Engineer: The target is the Knr4/Smi1-like domain-containing protein from Flavonifractor plautii: MYAEALKPITDTMRKFPGVWDLPDAAGADKIKRLTIEVRTALNLTLPDEYIKFLKECDGLEFDGYIIYGTDHFLENQADYEDIAKQHIIFAEYDTGWFCMKKSDGSFWELDKPSGQEMQQFLCAGDMIRYILSSAVN

The starting minibinder is: MTKEELIRILAEALREMLAGEKLKIPLTPDSIETFEKLLPLMEAYLETGGKEGFDLSNYKTARYFRQLHHRFKMEGDESLMEVTQAVFNQ

Co-folded model of the target and the binder:
Amino acid sequence: MYAEALKPITDTMRKFPGVWDLPDAAGADKIKRLTIEVRTALNLTLPDEYIKFLKECDGLEFDGYIIYGTDHFLENQADYEDIAKQHIIFAEYDTGWFCMKKSDGSFWELDKPSGQEMQQFLCAGDMIRYILSSAVN
Amino acid sequence: MTKEELIRILAEALREMLAGEKLKIPLTPDSIETFEKLLPLMEAYLETGGKEGFDLSNYKTARYFRQLHHRFKMEGDESLMEVTQAVFNQ
Repeated sequence: MYAEALKPITDTMRKFPGVWDLPDAAGADKIKRLTIEVRTALNLTLPDEYIKFLKECDGLEFDGYIIYGTDHFLENQADYEDIAKQHIIFAEYDTGWFCMKKSDGSFWELDKPSGQEMQQFLCAGDMIRYILSSAVN
Repeated sequence: MTKEELIRILAEALREMLAGEKLKIPLTPDSIETFEKLLPLMEAYLETGGKEGFDLSNYKTARYFRQLHHRFKMEGDESLMEVTQAVFNQ
């Protein structure tokens, strides 16, 4: 559940109509398509807590933060080939990537551009809530 | 103001920022890369009279432009924030 973390963001979005819009929830067909694409291209299973986010909001661009949605997910991986070799990237900011490490499924904020591990999260849900909290502060 | 006039204002501001002028907060490497991709799109738009280059229906162009809006917010430049918002609103 991300509704509590999203509320301050949607409240702020009303101040800048047209600049930042909250995407609709991803439909089941888009989530299924993305799951297949990630399995095929990356040989990995999407984390459940990320899928739960997509069911509430199909990605998010807000105040410098970008959480990837079902559209362009693989394109965004390809933009960062060096990082994407060892990680699946779910979100980014000016100075960081938010990823799952392929080798062990752990979740990290990485320094942009160095790739240095800056902090670890217990799960995708904690990582996503951290991003949402950071975006409003 | 027309969309072309708004983009002309923003392209000038972006050129100044990339030259290191009028910045309170230094650009990061990621911001430099983003704005170096955005500026040519705006210039093409201006050179073609609004026919090519800058198109907010394009995923990457919209993403770069939102980063520019965010940058003006960081700098506290309410005038340029309003110009970027006007482009979104036409």

Analyst: Every structure and binding outcome here comes from computation, not experiment.

Engineer: What is the expected effect of the binder substitution M81F?

Analyst: It is expected to diminish binding. Methionine and phenylalanine at this helix 4 position both rest against target Phe16, so the contacts don't explain the loss.

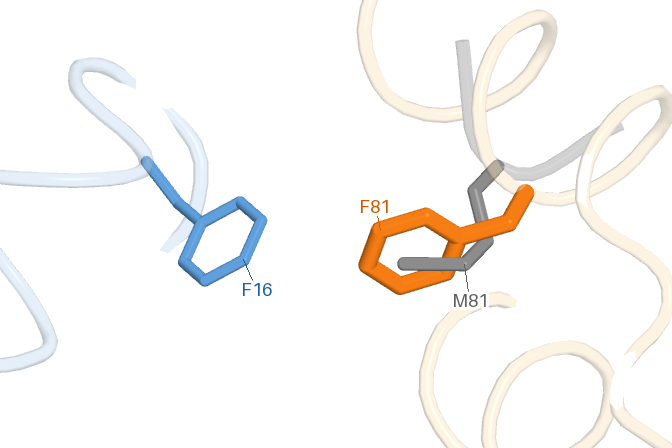
M81F beside target Phe16, with the old side chain gray, the new one orange and target residues blue. The close-ups each come from a single predicted structure, whose polar contacts are dashed; only those that persist from model to model count as bonds in the text.

Engineer: Is binding impaired by H69Q, K73R and F88L together?

Analyst: Yes, severely, in the prediction. Binder position 69, in helix 3, gives up target Phe16, Val19 and Trp20, while position 88, in helix 4, leaves Gly18 and Val19. Position 73 trades a salt bridge to target Asp63 for contact with Trp20. Uncovering this hydrophobic patch probably hurts, though no substitution is isolated.

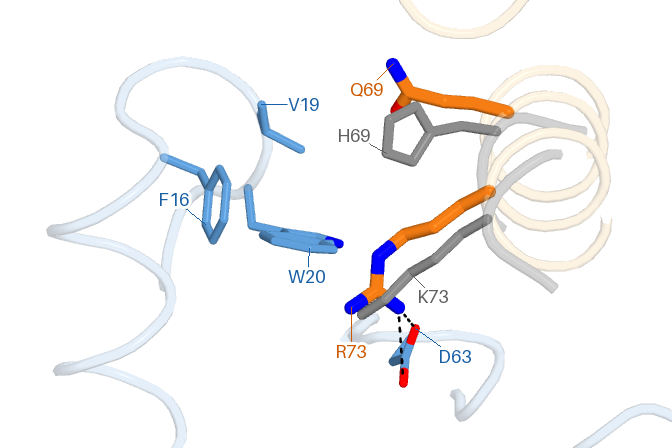
K73R and H69Q with target Phe16, Val19, Trp20 and Asp63.

Engineer: Any binding benefit from R63E?

Analyst: None, it's a large predicted liability. Binder Arg63, in helix 3, touches target Ile66, hydrogen-bonds to Asn76 and Tyr80, and pairs with Glu92. Glutamate loses all that and sits beside target Glu61, which likely repels it.

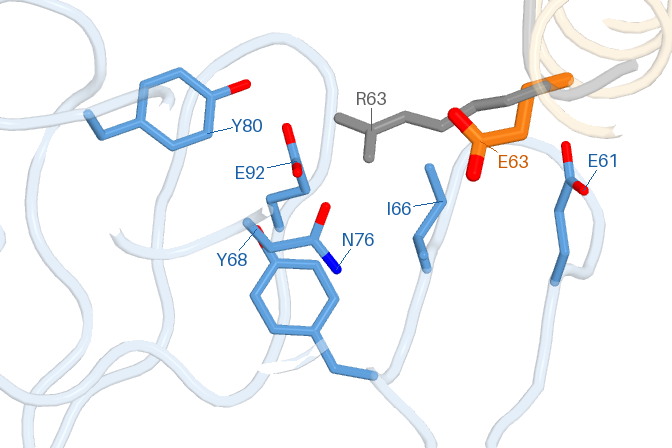
R63E among target Glu61, Ile66, Asn76, Tyr80 and Glu92.

Engineer: Does F65A improve recognition of the target?

Analyst: Yes, predicted recognition improves, and this becomes the template for further substitutions. Neither side chain at this helix 3 position keeps steady contact with the target, so the contacts leave the gain unexplained.

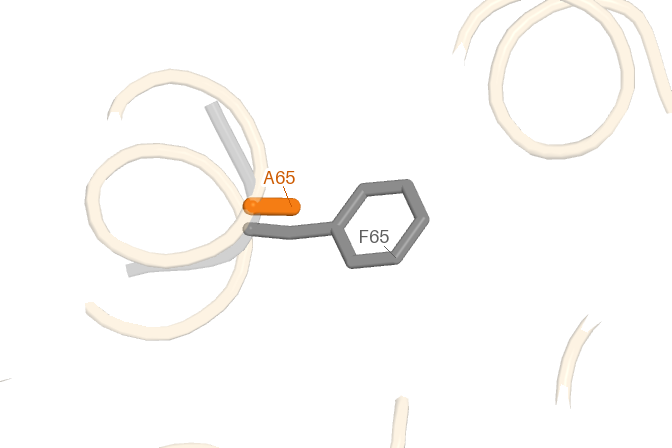
F65A, with no target residue near enough to draw.

Engineer: Does Y59K cost us anything?

Analyst: Yes, much predicted binding is lost. Binder Tyr59, in helix 3, lies against target His72 and hydrogen-bonds to Asn76. Lysine pairs with target Asp71 instead, while binder Arg63 switches from target Asn76 and Glu92 to Glu61. The new salt bridges apparently can't replace what tyrosine supports.

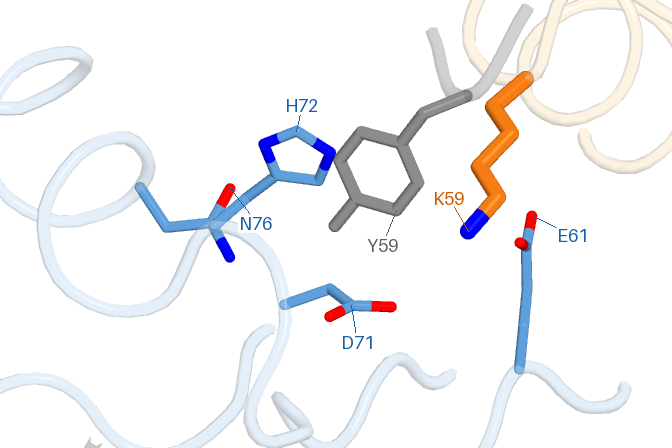
Y59K with target Glu61, Asp71, His72 and Asn76.

Engineer: Do D30E, H70R and K73I reduce the binder's hold?

Analyst: Yes, the modelled hold is greatly reduced, and the variant can't be placed reliably. In the template, binder Asp30 pairs with target Lys112, while binder His70 and Lys73 engage target Asp63. Isoleucine can't form a salt bridge, but the blame can't be divided.

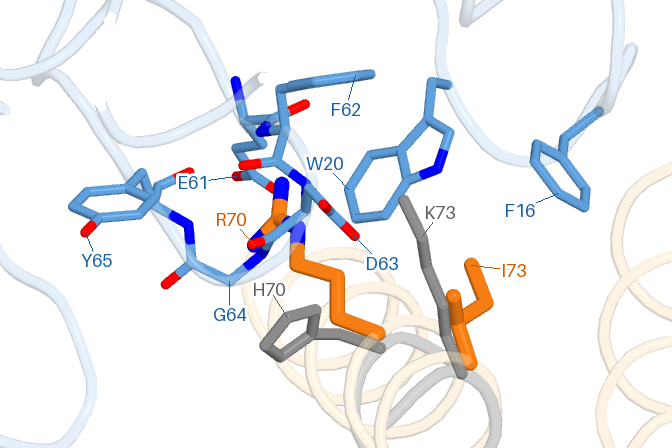
H70R and K73I overlaid on the template's pose, near target Phe16, Trp20, Asp63 and Gly64.

Engineer: What should we expect from K60N, R66H and H70N?

Analyst: Sharply diminished binding is expected, with no dependable bound arrangement. The template's Lys60 pairs with target Glu75 and Asp79, its Arg66 with Glu61, and its His70 hydrogen-bonds to Asp63. Removing positive charge opposite so acidic a surface plausibly contributes.

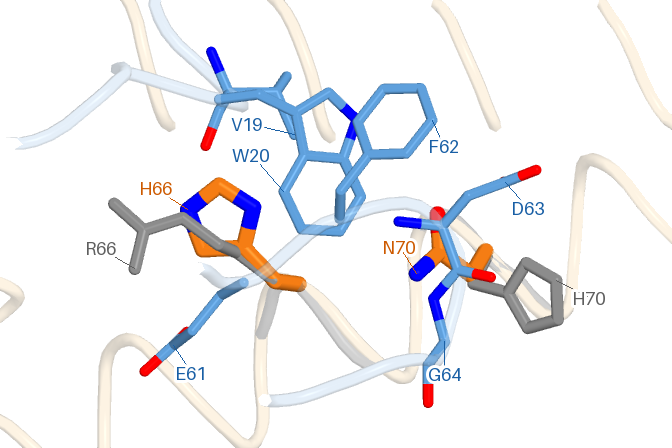
H70N and R66H overlaid on the template's pose, near target Val19, Trp20, Glu61 and Asp63.

Engineer: Is binding impaired by D30S, H69F and K73E?

Analyst: Not at all, it's predicted to be enhanced, and all three enter the template. Binder Ser30, in helix 2, still touches target Asp94 and Lys112, losing a salt bridge but also a negative charge near Glu92. Binder Phe69 covers target Phe16 and Val19 and adds Trp20. Binder Glu73 faces target Asp63 with like charge, so the other substitutions may be outweighing a penalty.

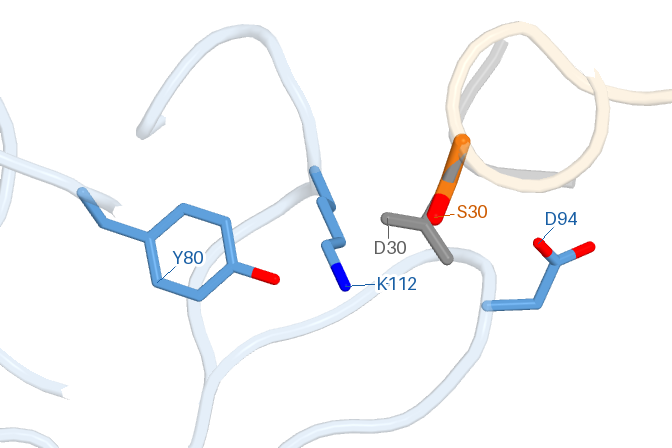
D30S with target Tyr80, Asp94 and Lys112.

Engineer: Any benefit from Y59Q, R66N and Q85M?

Analyst: None, they're a major predicted liability, and the binder's placement becomes uncertain. They remove the Tyr59 ring, Arg66's charge opposite target Glu61, and the Gln85 amide that bonds to target Pro17's backbone. Any of these could matter.

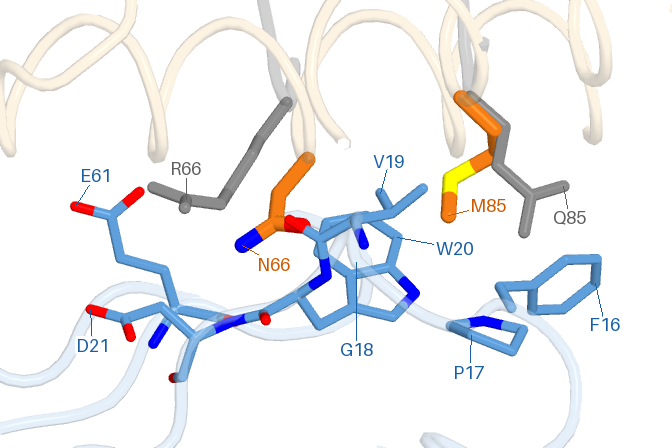
R66N and Q85M overlaid on the template's pose, near target Phe16, Pro17, Val19, Trp20 and Glu61.

Engineer: Does Y59L improve recognition?

Analyst: No, computed recognition worsens greatly. Leucine keeps no steady target contact, giving up His72 and Asn76, and binder Lys60 and Arg63 lose salt bridges to target Glu75 and Glu92. Hydrophobicity alone seems insufficient here.

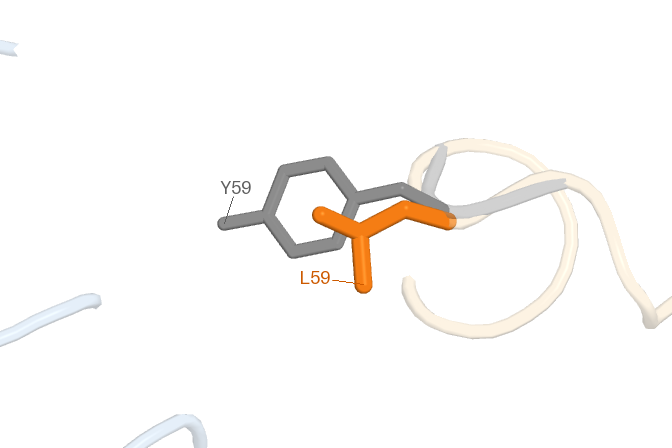
Y59L, with the old binder overlaid on the new pose and no target residue near enough to draw.

Engineer: Does F69I cost us anything?

Analyst: Yes, the predicted loss is large. Isoleucine retains target Val19 and Trp20 but misses Phe16. A broad, flat ring probably spans this patch better than a branched chain.

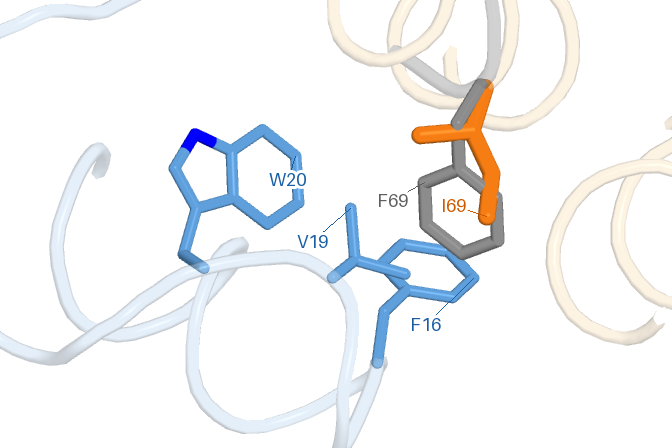
F69I with target Phe16, Val19 and Trp20, the old binder overlaid on the new pose.

Engineer: Do Y59H, R63Y and F88V loosen the hold?

Analyst: Yes, the expected hold is far weaker, and no trustworthy pose emerges. Binder Arg63 can no longer offer its charge to target Glu92, while the side chains facing target His72 and Val19 shrink. Their separate effects are unknown.

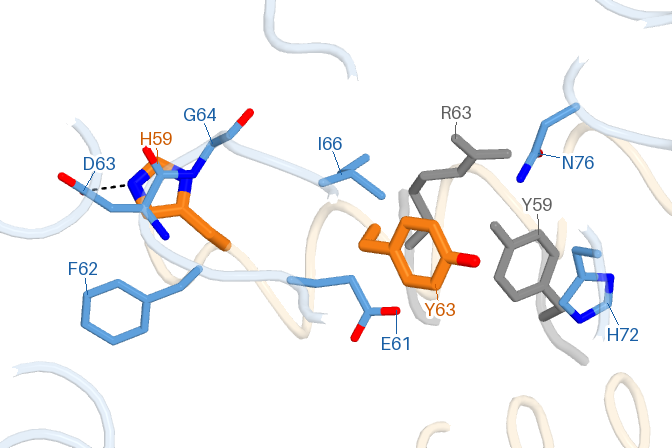
R63Y and Y59H with target Glu61, Ile66, His72 and Asn76.

Engineer: What is the expected effect of S30E, H70R and M81Q?

Analyst: They're expected to diminish binding greatly. Binder Glu30 pairs with target Lys112 but returns negative charge near Glu92. Binder Arg70 pairs with target Asp63 and bonds to Tyr93 but leaves Gly64, and binder Gln81 only grazes target Phe16. Repulsion and poorer packing may outweigh the added salt bridges.

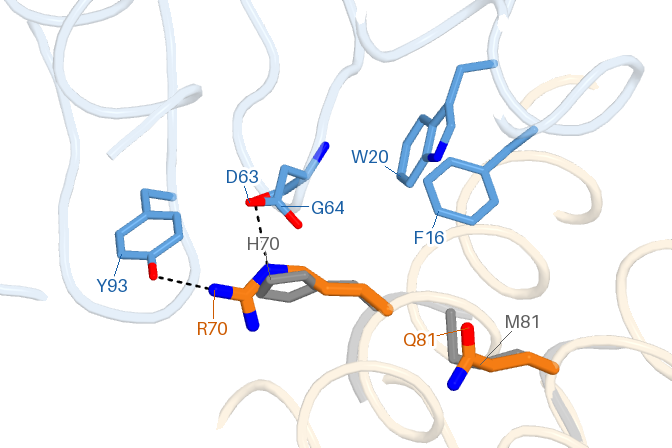
H70R and M81Q with target Phe16, Asp63, Gly64 and Tyr93.

Engineer: Is binding impaired by E73K?

Analyst: No, predicted binding is enhanced, and this becomes the template. The restored lysine touches target Phe16 and turns a likely repulsion with Asp63 into a salt bridge. That suggests the earlier combined gain comes from D30S, H69F or both.

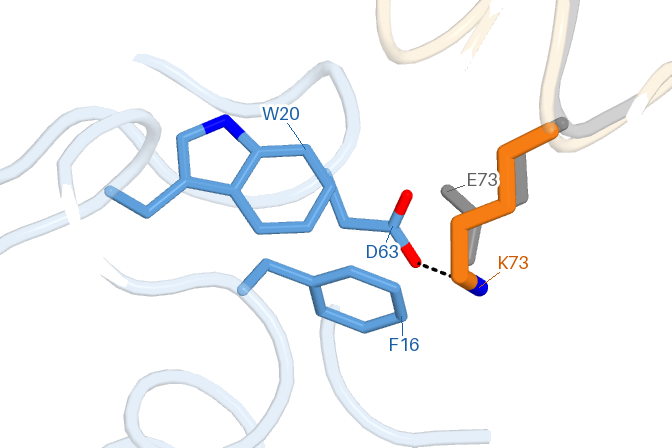
E73K with target Phe16, Trp20 and Asp63.

Engineer: Any benefit from Y59L, R63H and H70R?

Analyst: None, they're a predicted liability. Binder Leu59 keeps target His72 but loses Glu75. Binder His63 hydrogen-bonds to target Glu61 in place of a salt bridge and loses Asn76, while binder Arg70 leaves target Gly64. The drop is milder than for Y59L alone, perhaps because leucine now reaches the target, though the templates also differ.

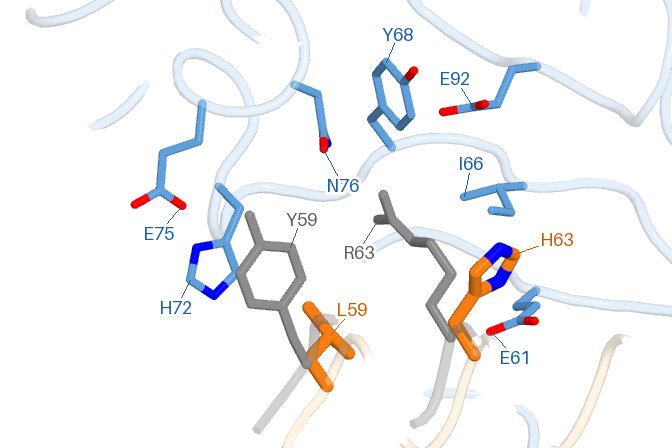
R63H and Y59L with target Glu61, Ile66, His72, Glu75 and Asn76.

Engineer: Does F69N confer improved recognition?

Analyst: No, modelled recognition is far worse. Asparagine loses target Phe16 and merely brushes Val19 and Trp20. It is probably too small and polar to cover them.

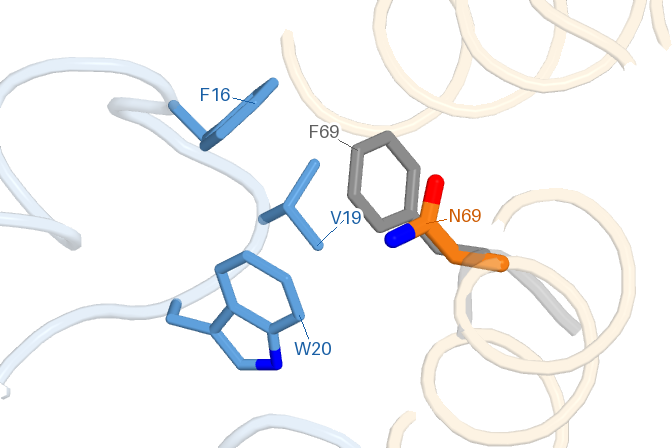
F69N with target Phe16, Val19 and Trp20.

Engineer: Does R66A cost us anything?

Analyst: Yes, predicted binding falls. Binder Arg66, in helix 3, lies along target Val19 and Trp20, hydrogen-bonds to Val19's backbone and pairs with Glu61. Alanine only touches that glutamate, suggesting that reach and charge both help.

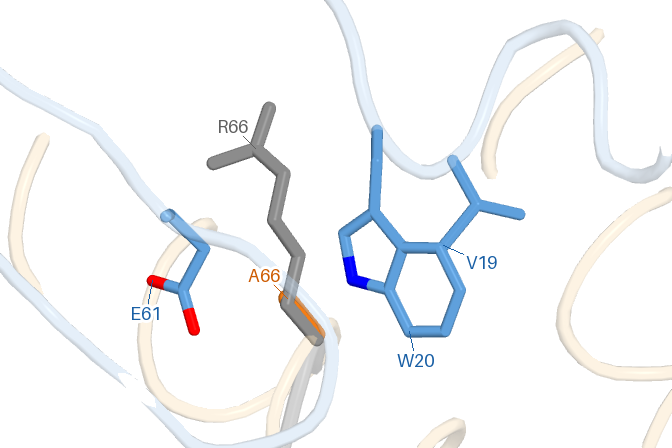
R66A with target Val19, Trp20 and Glu61.

Engineer: Which design is best overall?

Analyst: The template left by the E73K trial, which differs from the start by D30S, F65A and H69F. It is predicted to bind far better than the start, with a confidently modelled interface: MTKEELIRILAEALREMLAGEKLKIPLTPSSIETFEKLLPLMEAYLETGGKEGFDLSNYKTARYARQLFHRFKMEGDESLMEVTQAVFNQ

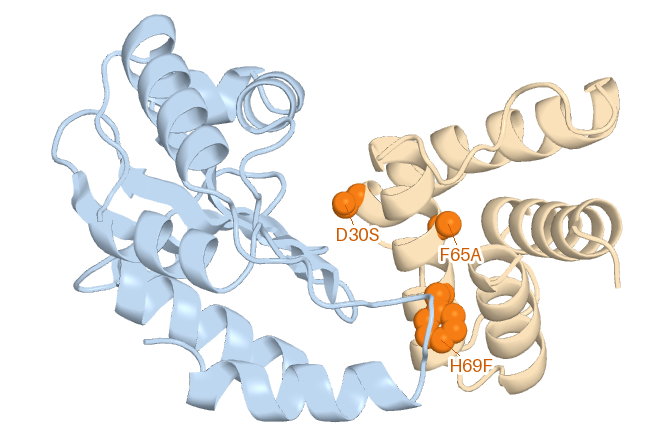
The final complex, with the target pale blue, the binder pale orange and the side chains changed by D30S, F65A and H69F as orange spheres.

Engineer: What does this target want from a binder?

Analyst: The predictions favor a helix 3 that brings rings to the target's hydrophobic surfaces and positive charge to its acidic ones. Binder Phe69 spans target Phe16, Val19 and Trp20, and binder Tyr59 offers both a ring against target His72 and a hydrogen bond nearby. Binder Arg63 and Arg66 meet target Glu61, and binder Lys73 meets target Asp63. Methionine is preferred to phenylalanine at binder position 81, as is alanine at 65, for reasons the contacts don't show.

Support for a small, neutral Ser30 in the binder, and for its Lys60, His70, Gln85 and Phe88, is less direct, since they change only in combinations. The predictions disfavor acids at binder positions 63 and 73, losing the ring at 59 or 69, shortening Arg66, and accepting a new salt bridge at the price of existing packing.